Researcher: The target is a mitochondrial rRNA methyltransferase 2 from Agaricomycetes, possibly just one domain of it, and the binder is a nanobody.

Target sequence: MPLCPSFPLRAPKSPSSSSWLSRQSRDPYVKQRLMYRSRSAFKLLELDAKYGGFLGKRDVRAVVDLGAAPGGWSQVSAGKLGLPNEPEEDAVADEGSGSALPHSQPKRTGRGKDRLVVAVDLLRMNPIPGVKILQGDMLAPQTSVRIKNLLTRPGNPEGKADVVLSDMAANMTGNRIADSENSLDICRAVFAFTKDHLRSAESVGRRRGGVLVLKHFAHPLMTEFRKEYLDPSFADVAYVKPDSSRSESNEGYWVCMGWKGLNPKPEHSES

Starting nanobody: DVQLVESGGGLVQPGGSLRLSCAASESISSTGSMAWYRQGPGEQRELVAVILGSFLIRYADSVKGRFTISRDNAKNMVYLLMSNLRPEDTAVYYCNRINGGPWGQGTQVTVSS

Backbone model:
């Protein structure tokens, strides 16, 4: 794998540092890097790159980002989906003059017309271009209805998400038992959401369709949760510790691909 | 519907502390959300703190590090411990679920400068 330089801004040499820093701040690439609301955005970029660009697949139209505040993962997702859509131009940008196509109208409003990112959080979030923000309790029936209504579109009559993302972490108290139980409760809540909202691989028509990305912290209870709930429910489940995570952190991610749906009957050799 | 009664407000000097209580008329799901909101004079009601179940807690930036939300499901209570209070924290405080039903009377917190 080629070296991916996470290149920090070089400190300029003194004494000409002010002119060098001024040019650095005008670099569009530097400004883009500074526009993510959270450094965790780079974790999602890394996970996407490692697992076949699951956010950028042509059949991915709906992404739900749970616990999204402040919005870094939603920003990544919107970018991968080509959001925001460009505003529809006036139907005639150049009427009857010098153009081979005087009636190229209505132009498609952009590649993301049928695509959507829904960011869900208990907190209010500042608007993110191209992202639908929903303040709500992800387990509340009212929130589920609102999410389904947002996701239900001509290309998505079932109102399902193609990717569900969760970078939520329990508030750590220093009590290892309580912290582990709280972390497990988050995973249970996200899995419950997934059962209601994630599109199955069968519905997508692709073995690894229907993707859940789930943050967790290493613990035997988490190993049991994966074995009992994730492994039987997805075609593939991979553990990832992103390079951008601190090495001393117990955090990791499961990238779960190929959601089998609510009724994944065990394969039966006699059926 | 669940009725919610807020209490524990009062007059306090800047830097002081108060503990607000929210009593629910019936059991609220141990996995559901409960939140504290506040409304200052002439202002819109704003979210201050929220707890989902016992496992996910979030605070508005304006109160992080100063306020602590907690709940006691056995007593159907939700609490807000407010410390290092500032005049800007002066408001009527309410509890409710996220996107919940009718508001209670609230409890007045006044931080005199």
């Amino acid at each position: 794998m080629p070296l991916c330089p996470s290149f920090p801004l070089r400190a300029p040499k003194s004494p000409s540092s002010s002119s060098w820093l001024s040019r650095q701040s005008r670099d569009p690439y530097v400004k883009q890097r500074l526009m993510y609301r959270s450094r965790s955005a780079f974790k999602l970029l890394e996970l996407d790159a490692k697992y076949g660009g699951f956010l950028g697949k042509r059949d991915v139209r709906a992404v739900v980002d749970l616990g999204a505040a402040p919005g870094g993962w939603s920003q990544v997702s919107a970018g991968k989906l080509g959001l925001p859509n460009e505003p529809e131009e006036d139907a005639v940008a150049d009427e009857g003059s010098g153009s081979a196509l005087p009636h190229s109208q209505p132009k498609r409003t952009g590649r993301g017309k049928d695509r959507l990112v829904v960011a869900v959080d208990l907190l209010r979030m500042n608007p993110i271009p191209g992202v639908k923000i929903l303040q709500g309790d992800m387990l509340a029936p009212q929130t589920s209805v609102r999410i389904k209504n947002l996701l239900t579109r001509p290309g998505n009559p079932e109102g399902k998400a193609d990717v569900v993302l969760s970078d939520m972490a329990a508030n750590m108290t220093g009590n290892r038992i309580a912290d582990s139980e709280n972390s497990l409760d988050i995973c249970r809540a996200v899995f419950a959401f997934t059962k209601d909202h994630l599109r199955s691989a069968e519905s997508v028509g692709r073995r690894r369709g229907g993707v859940l990305v789930l943050k967790h912290f290493a613990h035997p209870l988490m190993t049991e949760f994966r074995k009992e709930y994730l492994d039987p429910s997805f075609a593939d489940v991979a553990y990832v510790k992103p390079d951008s995570s601190r090495s001393e952190s117990n955090e990791g991610y499961w990238v779960c691909m190929g959601w089998k749906g609510l009724n994944p009957k065990p394969e039966h050799s006699e059926s | 519907d669940v009725q919610l009664v807020e209490s524990g407000g009062g007059l306090v000097q800047p830097g002081g502390s108060l503990r607000l209580s929210c009593a629910a008329s019936e059991s609220i799901s141990s996995t559901g959300s409960m939140a504290w909101y506040r409304q200052g004079p002439g202002e819109q009601r704003e979210l201050v703190a929220v707890i989902l179940g016992s496992f996910l807690i979030r605070y508005a930036d304006s109160v992080k590090g100063r306020f602590t939300i907690s709940r006691d499901n056995a007593k159907n209570m939700v609490y807000l411990l407010m410390s290092n209070l500032r005049p800007e924290d002066t408001a009527v405080y309410y509890c409710n679920r996220i996107n919940g039903g009718p508001w209670g009377q609230g409890t007045q917190v006044t931080v005199s400068s």

Where is the site?

Modeller: It spans the target's Asp121 to Leu123 and Gln135 to Leu139, a loop around Asn171, and a helical patch from Asn182 to Ala189. Numbering runs sequentially along each chain, without an antibody scheme. All the structures and binding changes here are computed, not measured.

Researcher: The first step is T31V/I57M. The binder's Thr31, in CDR1, has no stable contact, while Ile57, in CDR2, rests against target Asn171. What happens?

Modeller: Predicted affinity rises, and this becomes the parent, the design on which further swaps are made. Met57 keeps the packing and adds a backbone hydrogen bond to Asn171, although binder Leu56 loses its packing against target Leu122. Val31 has no stable contact either, so methionine is the likelier contributor, but the swaps are not tested separately.

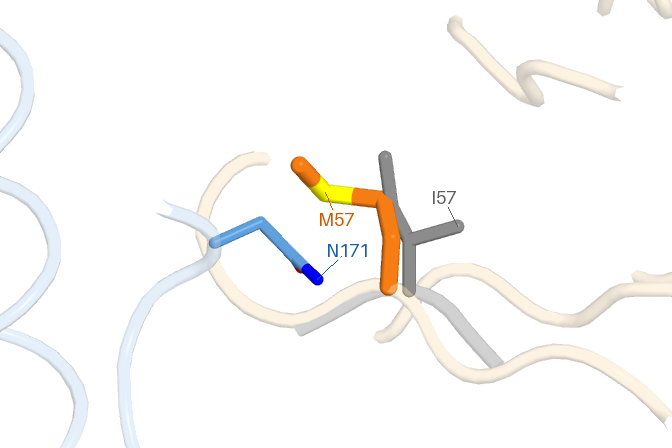
I57M beside target Asn171, with the old side chain gray, the new one orange and the target's residues blue. The close-ups each come from a single predicted structure, whose polar contacts are dashed; some don't hold up in repeat predictions, and the text doesn't count them.

Researcher: What about F55G/N99R? The binder's Phe55 lies against target Asn182, Asp185, Ile186 and Ala189, and its Asn99 hydrogen-bonds to the backbone of target Gln135.

Modeller: That is a far poorer predicted binder, with no reliable placement on the target. Glycine strips away the ring covering the helix, a plausible cause, though arginine may also disrupt the hydrogen bond.

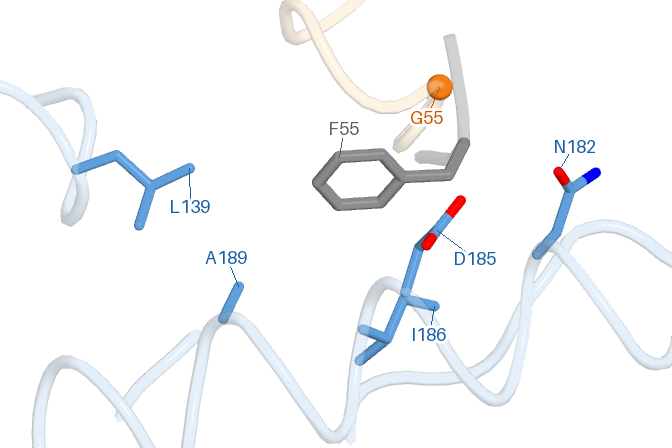
F55G overlaid on the parent's pose, near target Asn182, Asp185, Ile186 and Ala189.

Researcher: F55L/R58Y puts leucine at that helix contact and replaces binder Arg58, which forms a salt bridge with target Asp121 and leans on Leu123. How does it rank?

Modeller: Far lower, and its position is uncertain. Leucine is hydrophobic but lacks the ring's broad face, and tyrosine has no positive charge to offer Asp121. Either loss could be responsible.

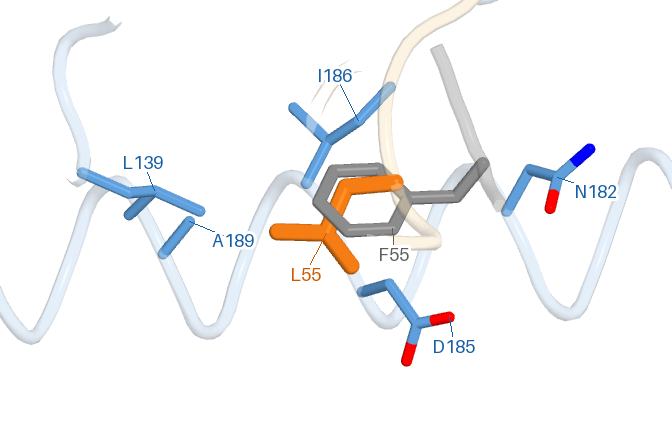
F55L with target Leu139, Asn182, Asp185 and Ile186.

Researcher: In S33R/L52A, the binder's original Ser33 sits against target Asp137, hydrogen-bonding through backbone and side chain, and its Leu52 contacts target Leu122. What is the result?

Modeller: Predicted affinity falls steeply, leaving no trustworthy structure to inspect. Arginine might seem a good partner for aspartate, but it may be too long for a spot where serine fits closely. Alanine also offers Leu122 less hydrophobic surface.

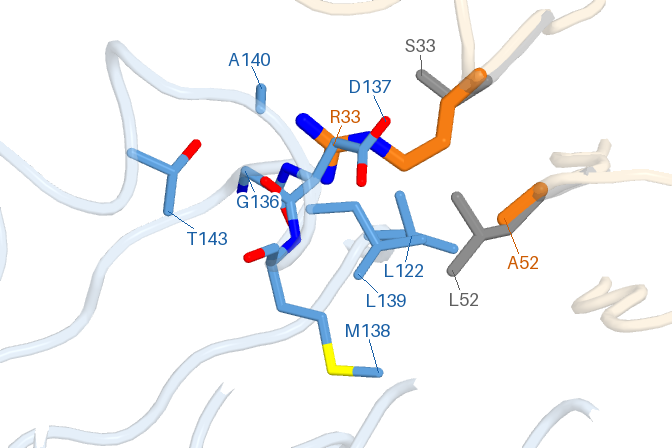
S33R/L52A overlaid on the parent's pose, near target Leu122 and Asp137.

Researcher: And F55G/L56Y? Binder Phe55 covers the helix, while Leu56 only grazes target Leu122, Met168, Ala169, Asn171 and Ile186.

Modeller: It is expected to be a much weaker binder, and no clear binding mode emerges. A ring one position along apparently cannot stand in for Phe55, and the tyrosine may bring crowding of its own.

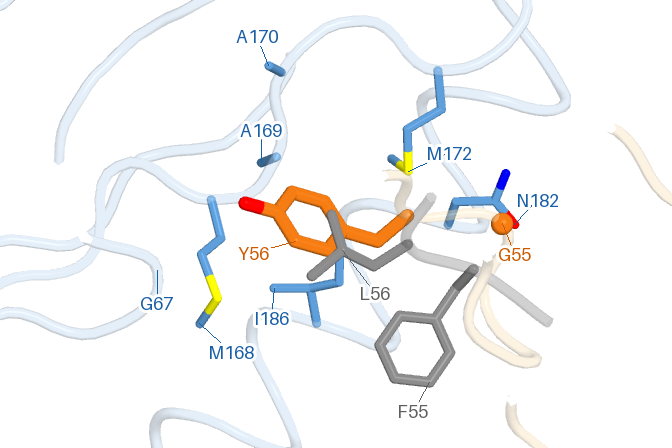
F55G/L56Y with target Met168, Ala169, Asn182 and Ile186.

Researcher: L52S/M57T puts small polar residues where the binder's leucine meets target Leu122 and its methionine meets Asn171. How does that fare?

Modeller: It ranks about the same, so the parent stays. The nanobody shifts, and Thr57 has no lasting contact. Ser52 touches target Leu122 and Asp137, both it and binder Ser54 hydrogen-bond to Asp137, and binder Ser54 and Arg58 gain packing against target Leu139 and Leu122, respectively. Meanwhile, binder Ser33 loses its backbone bond and packing with Asp137, and Phe55 leaves target Asn182. The gains and losses seem to cancel.

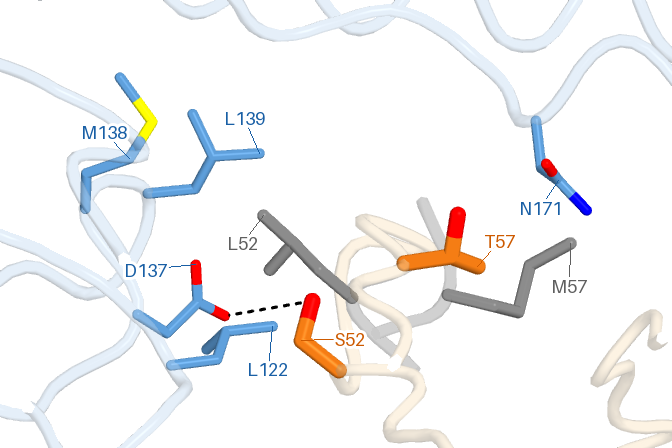
L52S/M57T with target Leu122, Asp137 and Asn171.

Researcher: What does S33G/F55I do? It changes the serine bonded to target Asp137 and the ring on the helix.

Modeller: The design ranks far below the parent and cannot be placed with confidence. Glycine has no hydroxyl for Asp137, and branched isoleucine may fit the helix less well than a flat ring.

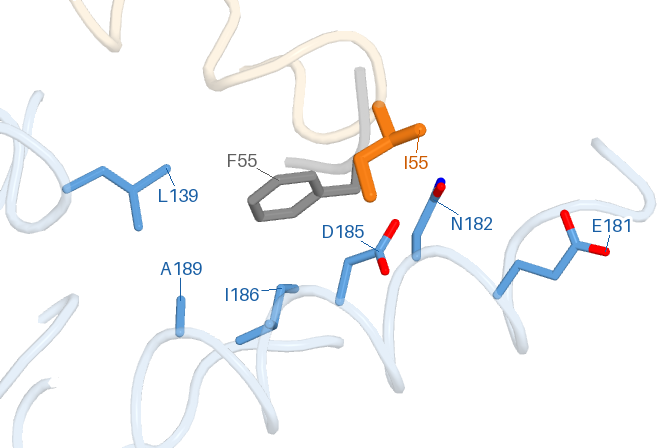
F55I with target Asn182, Asp185, Ile186 and Ala189.

Researcher: Take S54G/Y59W. Binder Ser54 just brushes target Asn182, and binder Tyr59 makes only glancing contact with target Leu123 and Asn171.

Modeller: Predicted affinity falls sharply, with no dependable pose. Those faint contacts don't explain it. Glycine might loosen CDR2, or tryptophan might crowd its neighbours, but both are guesses.

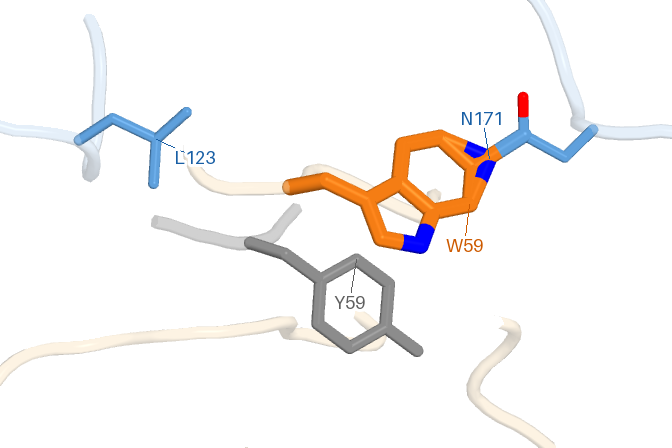
Y59W with target Leu123 and Asn171.

Researcher: How about L52N/M57A/I98L? The binder's Leu52 touches target Leu122, its Met57 bonds to Asn171, and its Ile98, in CDR3, rests on target Gly136.

Modeller: This is a much poorer predicted binder, and its interface is unresolved. Asparagine and alanine may thin the packing at separate points of CDR2, but with three swaps together, none can be singled out.

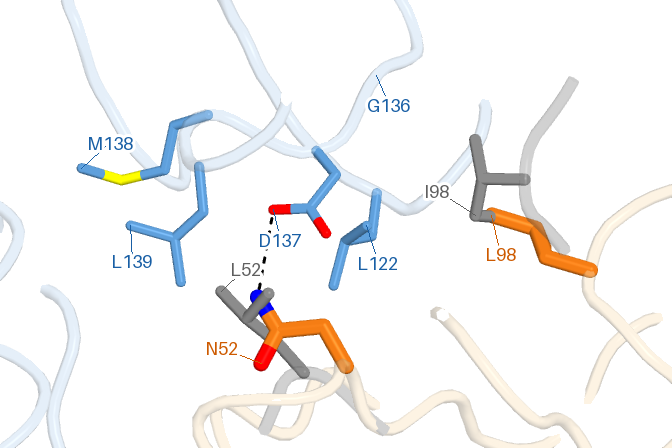
L52N and I98L with target Leu122, Gly136 and Asp137.

Researcher: S54Y/R58G changes the serine near target Asn182 and the arginine paired with Asp121. What is predicted?

Modeller: A far weaker binder is expected, without a convincing placement. Glycine can supply neither the salt bridge nor the packing against target Leu123, which probably matters, though tyrosine's bulk could contribute.

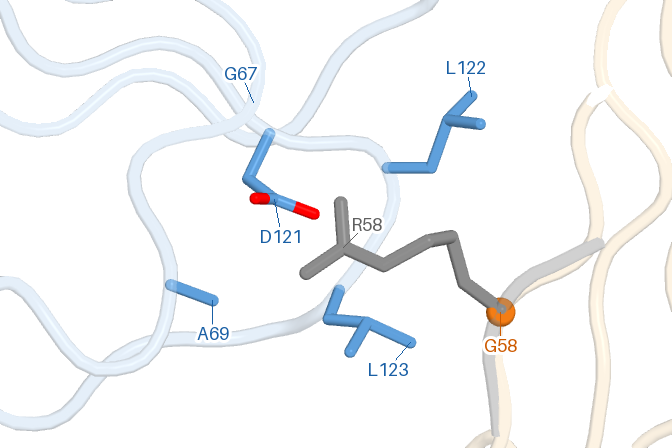
R58G overlaid on the parent's pose, near target Asp121, Leu122 and Leu123.

Researcher: And F55W/R58N, at the binder's helix contact and its salt bridge?

Modeller: It ranks much lower, and the new contacts are too uncertain to read. Tryptophan is aromatic but may be oversized, while asparagine is short and neutral. The lost charge could suffice, so this says little about tryptophan alone.

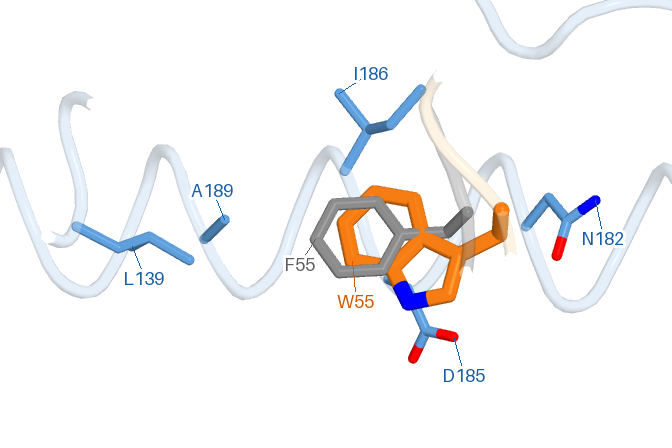
F55W overlaid on the parent's pose, near target Asn182, Asp185, Ile186 and Ala189.

Researcher: S33T/S54R replaces the serine bonded to target Asp137 and the one skimming Asn182. Where does it land?

Modeller: It is a far poorer predicted binder, with no settled position. Threonine keeps a hydroxyl, but its extra methyl may hinder the close approach to Asp137. Alternatively, a long, charged arginine may not fit at binder position 54.

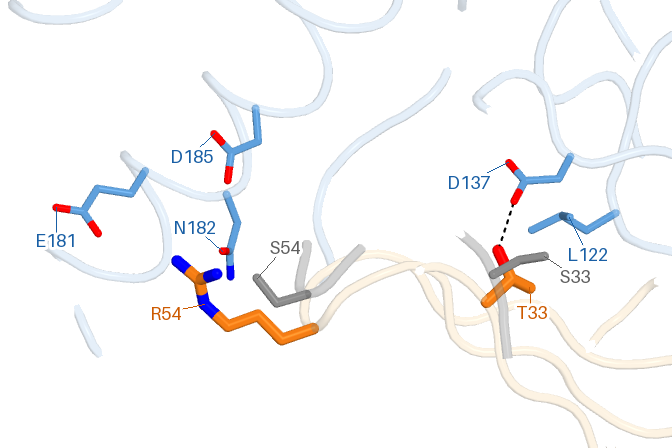
S33T/S54R with target Asp137, Glu181, Asn182 and Asp185.

Researcher: What of L52I/R58K? The old leucine meets target Leu122, and the old arginine meets Asp121 and Leu123.

Modeller: Predicted affinity falls a long way, and no reliable complex appears, although both swaps are conservative. Lysine keeps the charge but lacks arginine's reach and flat, hydrogen-bonding tip, so geometry may matter. Isoleucine's branching near the backbone could also disturb CDR2.

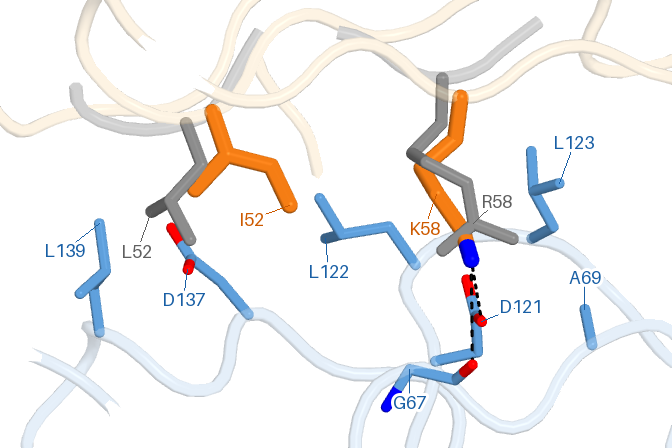
L52I/R58K with target Asp121, Leu122 and Leu123.

Researcher: M57I/R58Y restores the starting isoleucine where methionine bonds to target Asn171, and puts tyrosine where arginine pairs with Asp121. What follows?

Modeller: The design ranks far lower, its pose in doubt. Isoleucine is compatible with the starting interface, so suspicion falls mainly on losing the salt bridge.

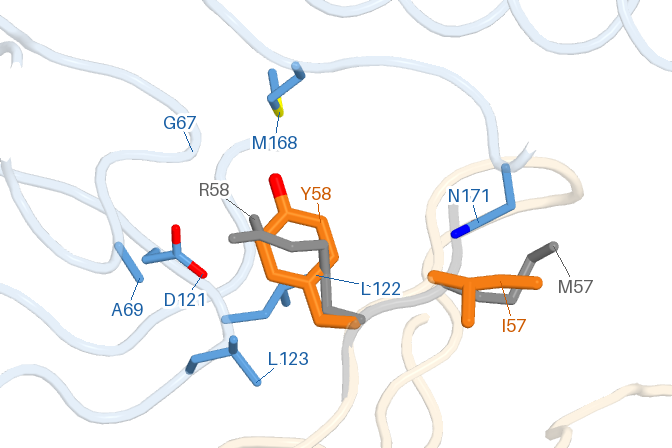
M57I/R58Y overlaid on the parent's pose, near target Asp121, Leu123 and Asn171.

Researcher: Consider G32S/Y59E/I98V. The binder's Gly32 grazes target Asp137, its Tyr59 brushes Leu123 and Asn171, and its Ile98 sits on Gly136.

Modeller: This is a better predicted binder and becomes the parent. Val98 lies against target Leu122, Ser32 has no stable contact, and Glu59 only skims target Leu123. Binder Leu52, Phe55 and Leu56 gain packing with target Met138, Leu139 and Met168, respectively. Binder Ser33 loses its backbone bond and packing with Asp137, and framework Leu47 leaves Leu123. The new hydrophobic contacts may outweigh those losses, but no single swap can be credited.

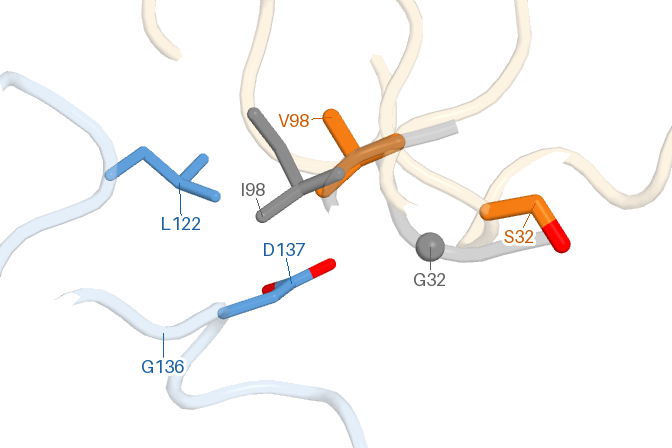
G32S and I98V with target Leu122, Gly136 and Asp137.

Researcher: On that parent, what does S54V/V98L do? Binder Ser54 lightly touches target Asn182, and binder Val98 contacts target Leu122.

Modeller: Predicted affinity rises, and both swaps are kept. Val54 still only brushes Asn182, while Leu98 lies against target Gly136 and Asp137. Binder Ser32 gains a hydrogen bond to Asp137, and Ser33 recovers its backbone bond and packing there. Binder Leu52 lets go of target Leu122 and Met138, and Phe55 of Leu139. A closer fit around Asp137 may explain the gain, through either swap. Leucine at 98 also appears in L52N/M57A/I98L, so that fall probably reflects the residues accompanying it.

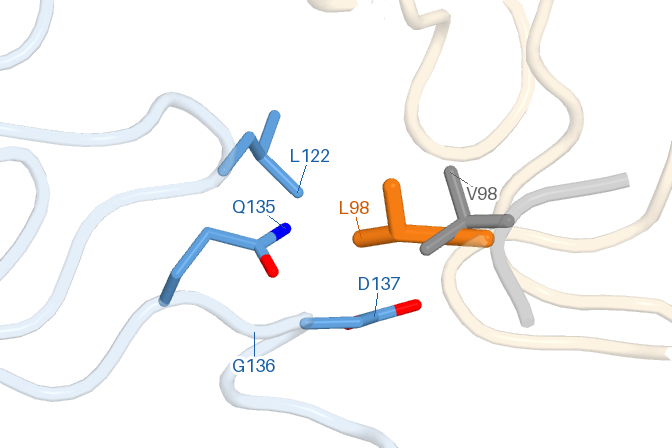
V98L with target Leu122, Gly136 and Asp137.

Researcher: Which design is best overall?

Modeller: That last one, which carries T31V/G32S/S54V/I57M/Y59E/I98L relative to the start. It is expected to be a far stronger binder than the starting nanobody, and its interface is predicted with confidence.

Final sequence: DVQLVESGGGLVQPGGSLRLSCAASESISSVSSMAWYRQGPGEQRELVAVILGVFLMREADSVKGRFTISRDNAKNMVYLLMSNLRPEDTAVYYCNRLNGGPWGQGTQVTVSS

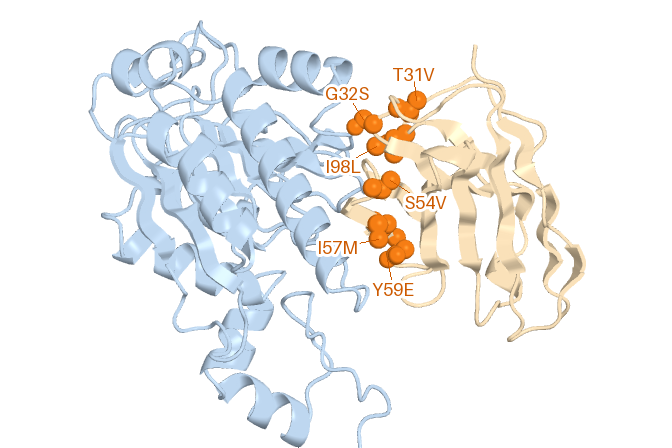
The whole final complex, with the target pale blue, the binder pale orange and side chains that differ from the start as orange spheres.

Researcher: So what does this target want from a binder?

Modeller: The predictions favor phenylalanine at binder position 55 to cover the target helix, arginine at 58 to pair with target Asp121 and lie against Leu123, and serine at 33 to hydrogen-bond with target Asp137. Around these, they favor another small hydroxyl at 32 for Asp137, methionine at 57 against target Asn171, and leucine at 98 over target Gly136 and Asp137. The binder's hydrophobic Leu47, Val50 and Leu56 cover the target's Leu122 and Leu123.

Binder positions 52, 54 and 59 accept some changes, though even lightly touching positions are not automatically safe, as S54G/Y59W shows. Above all, the predictions argue against replacing Ser33, Phe55 or Arg58. Every design that does so ranks far lower, even with a similar side chain, although each also carries another swap.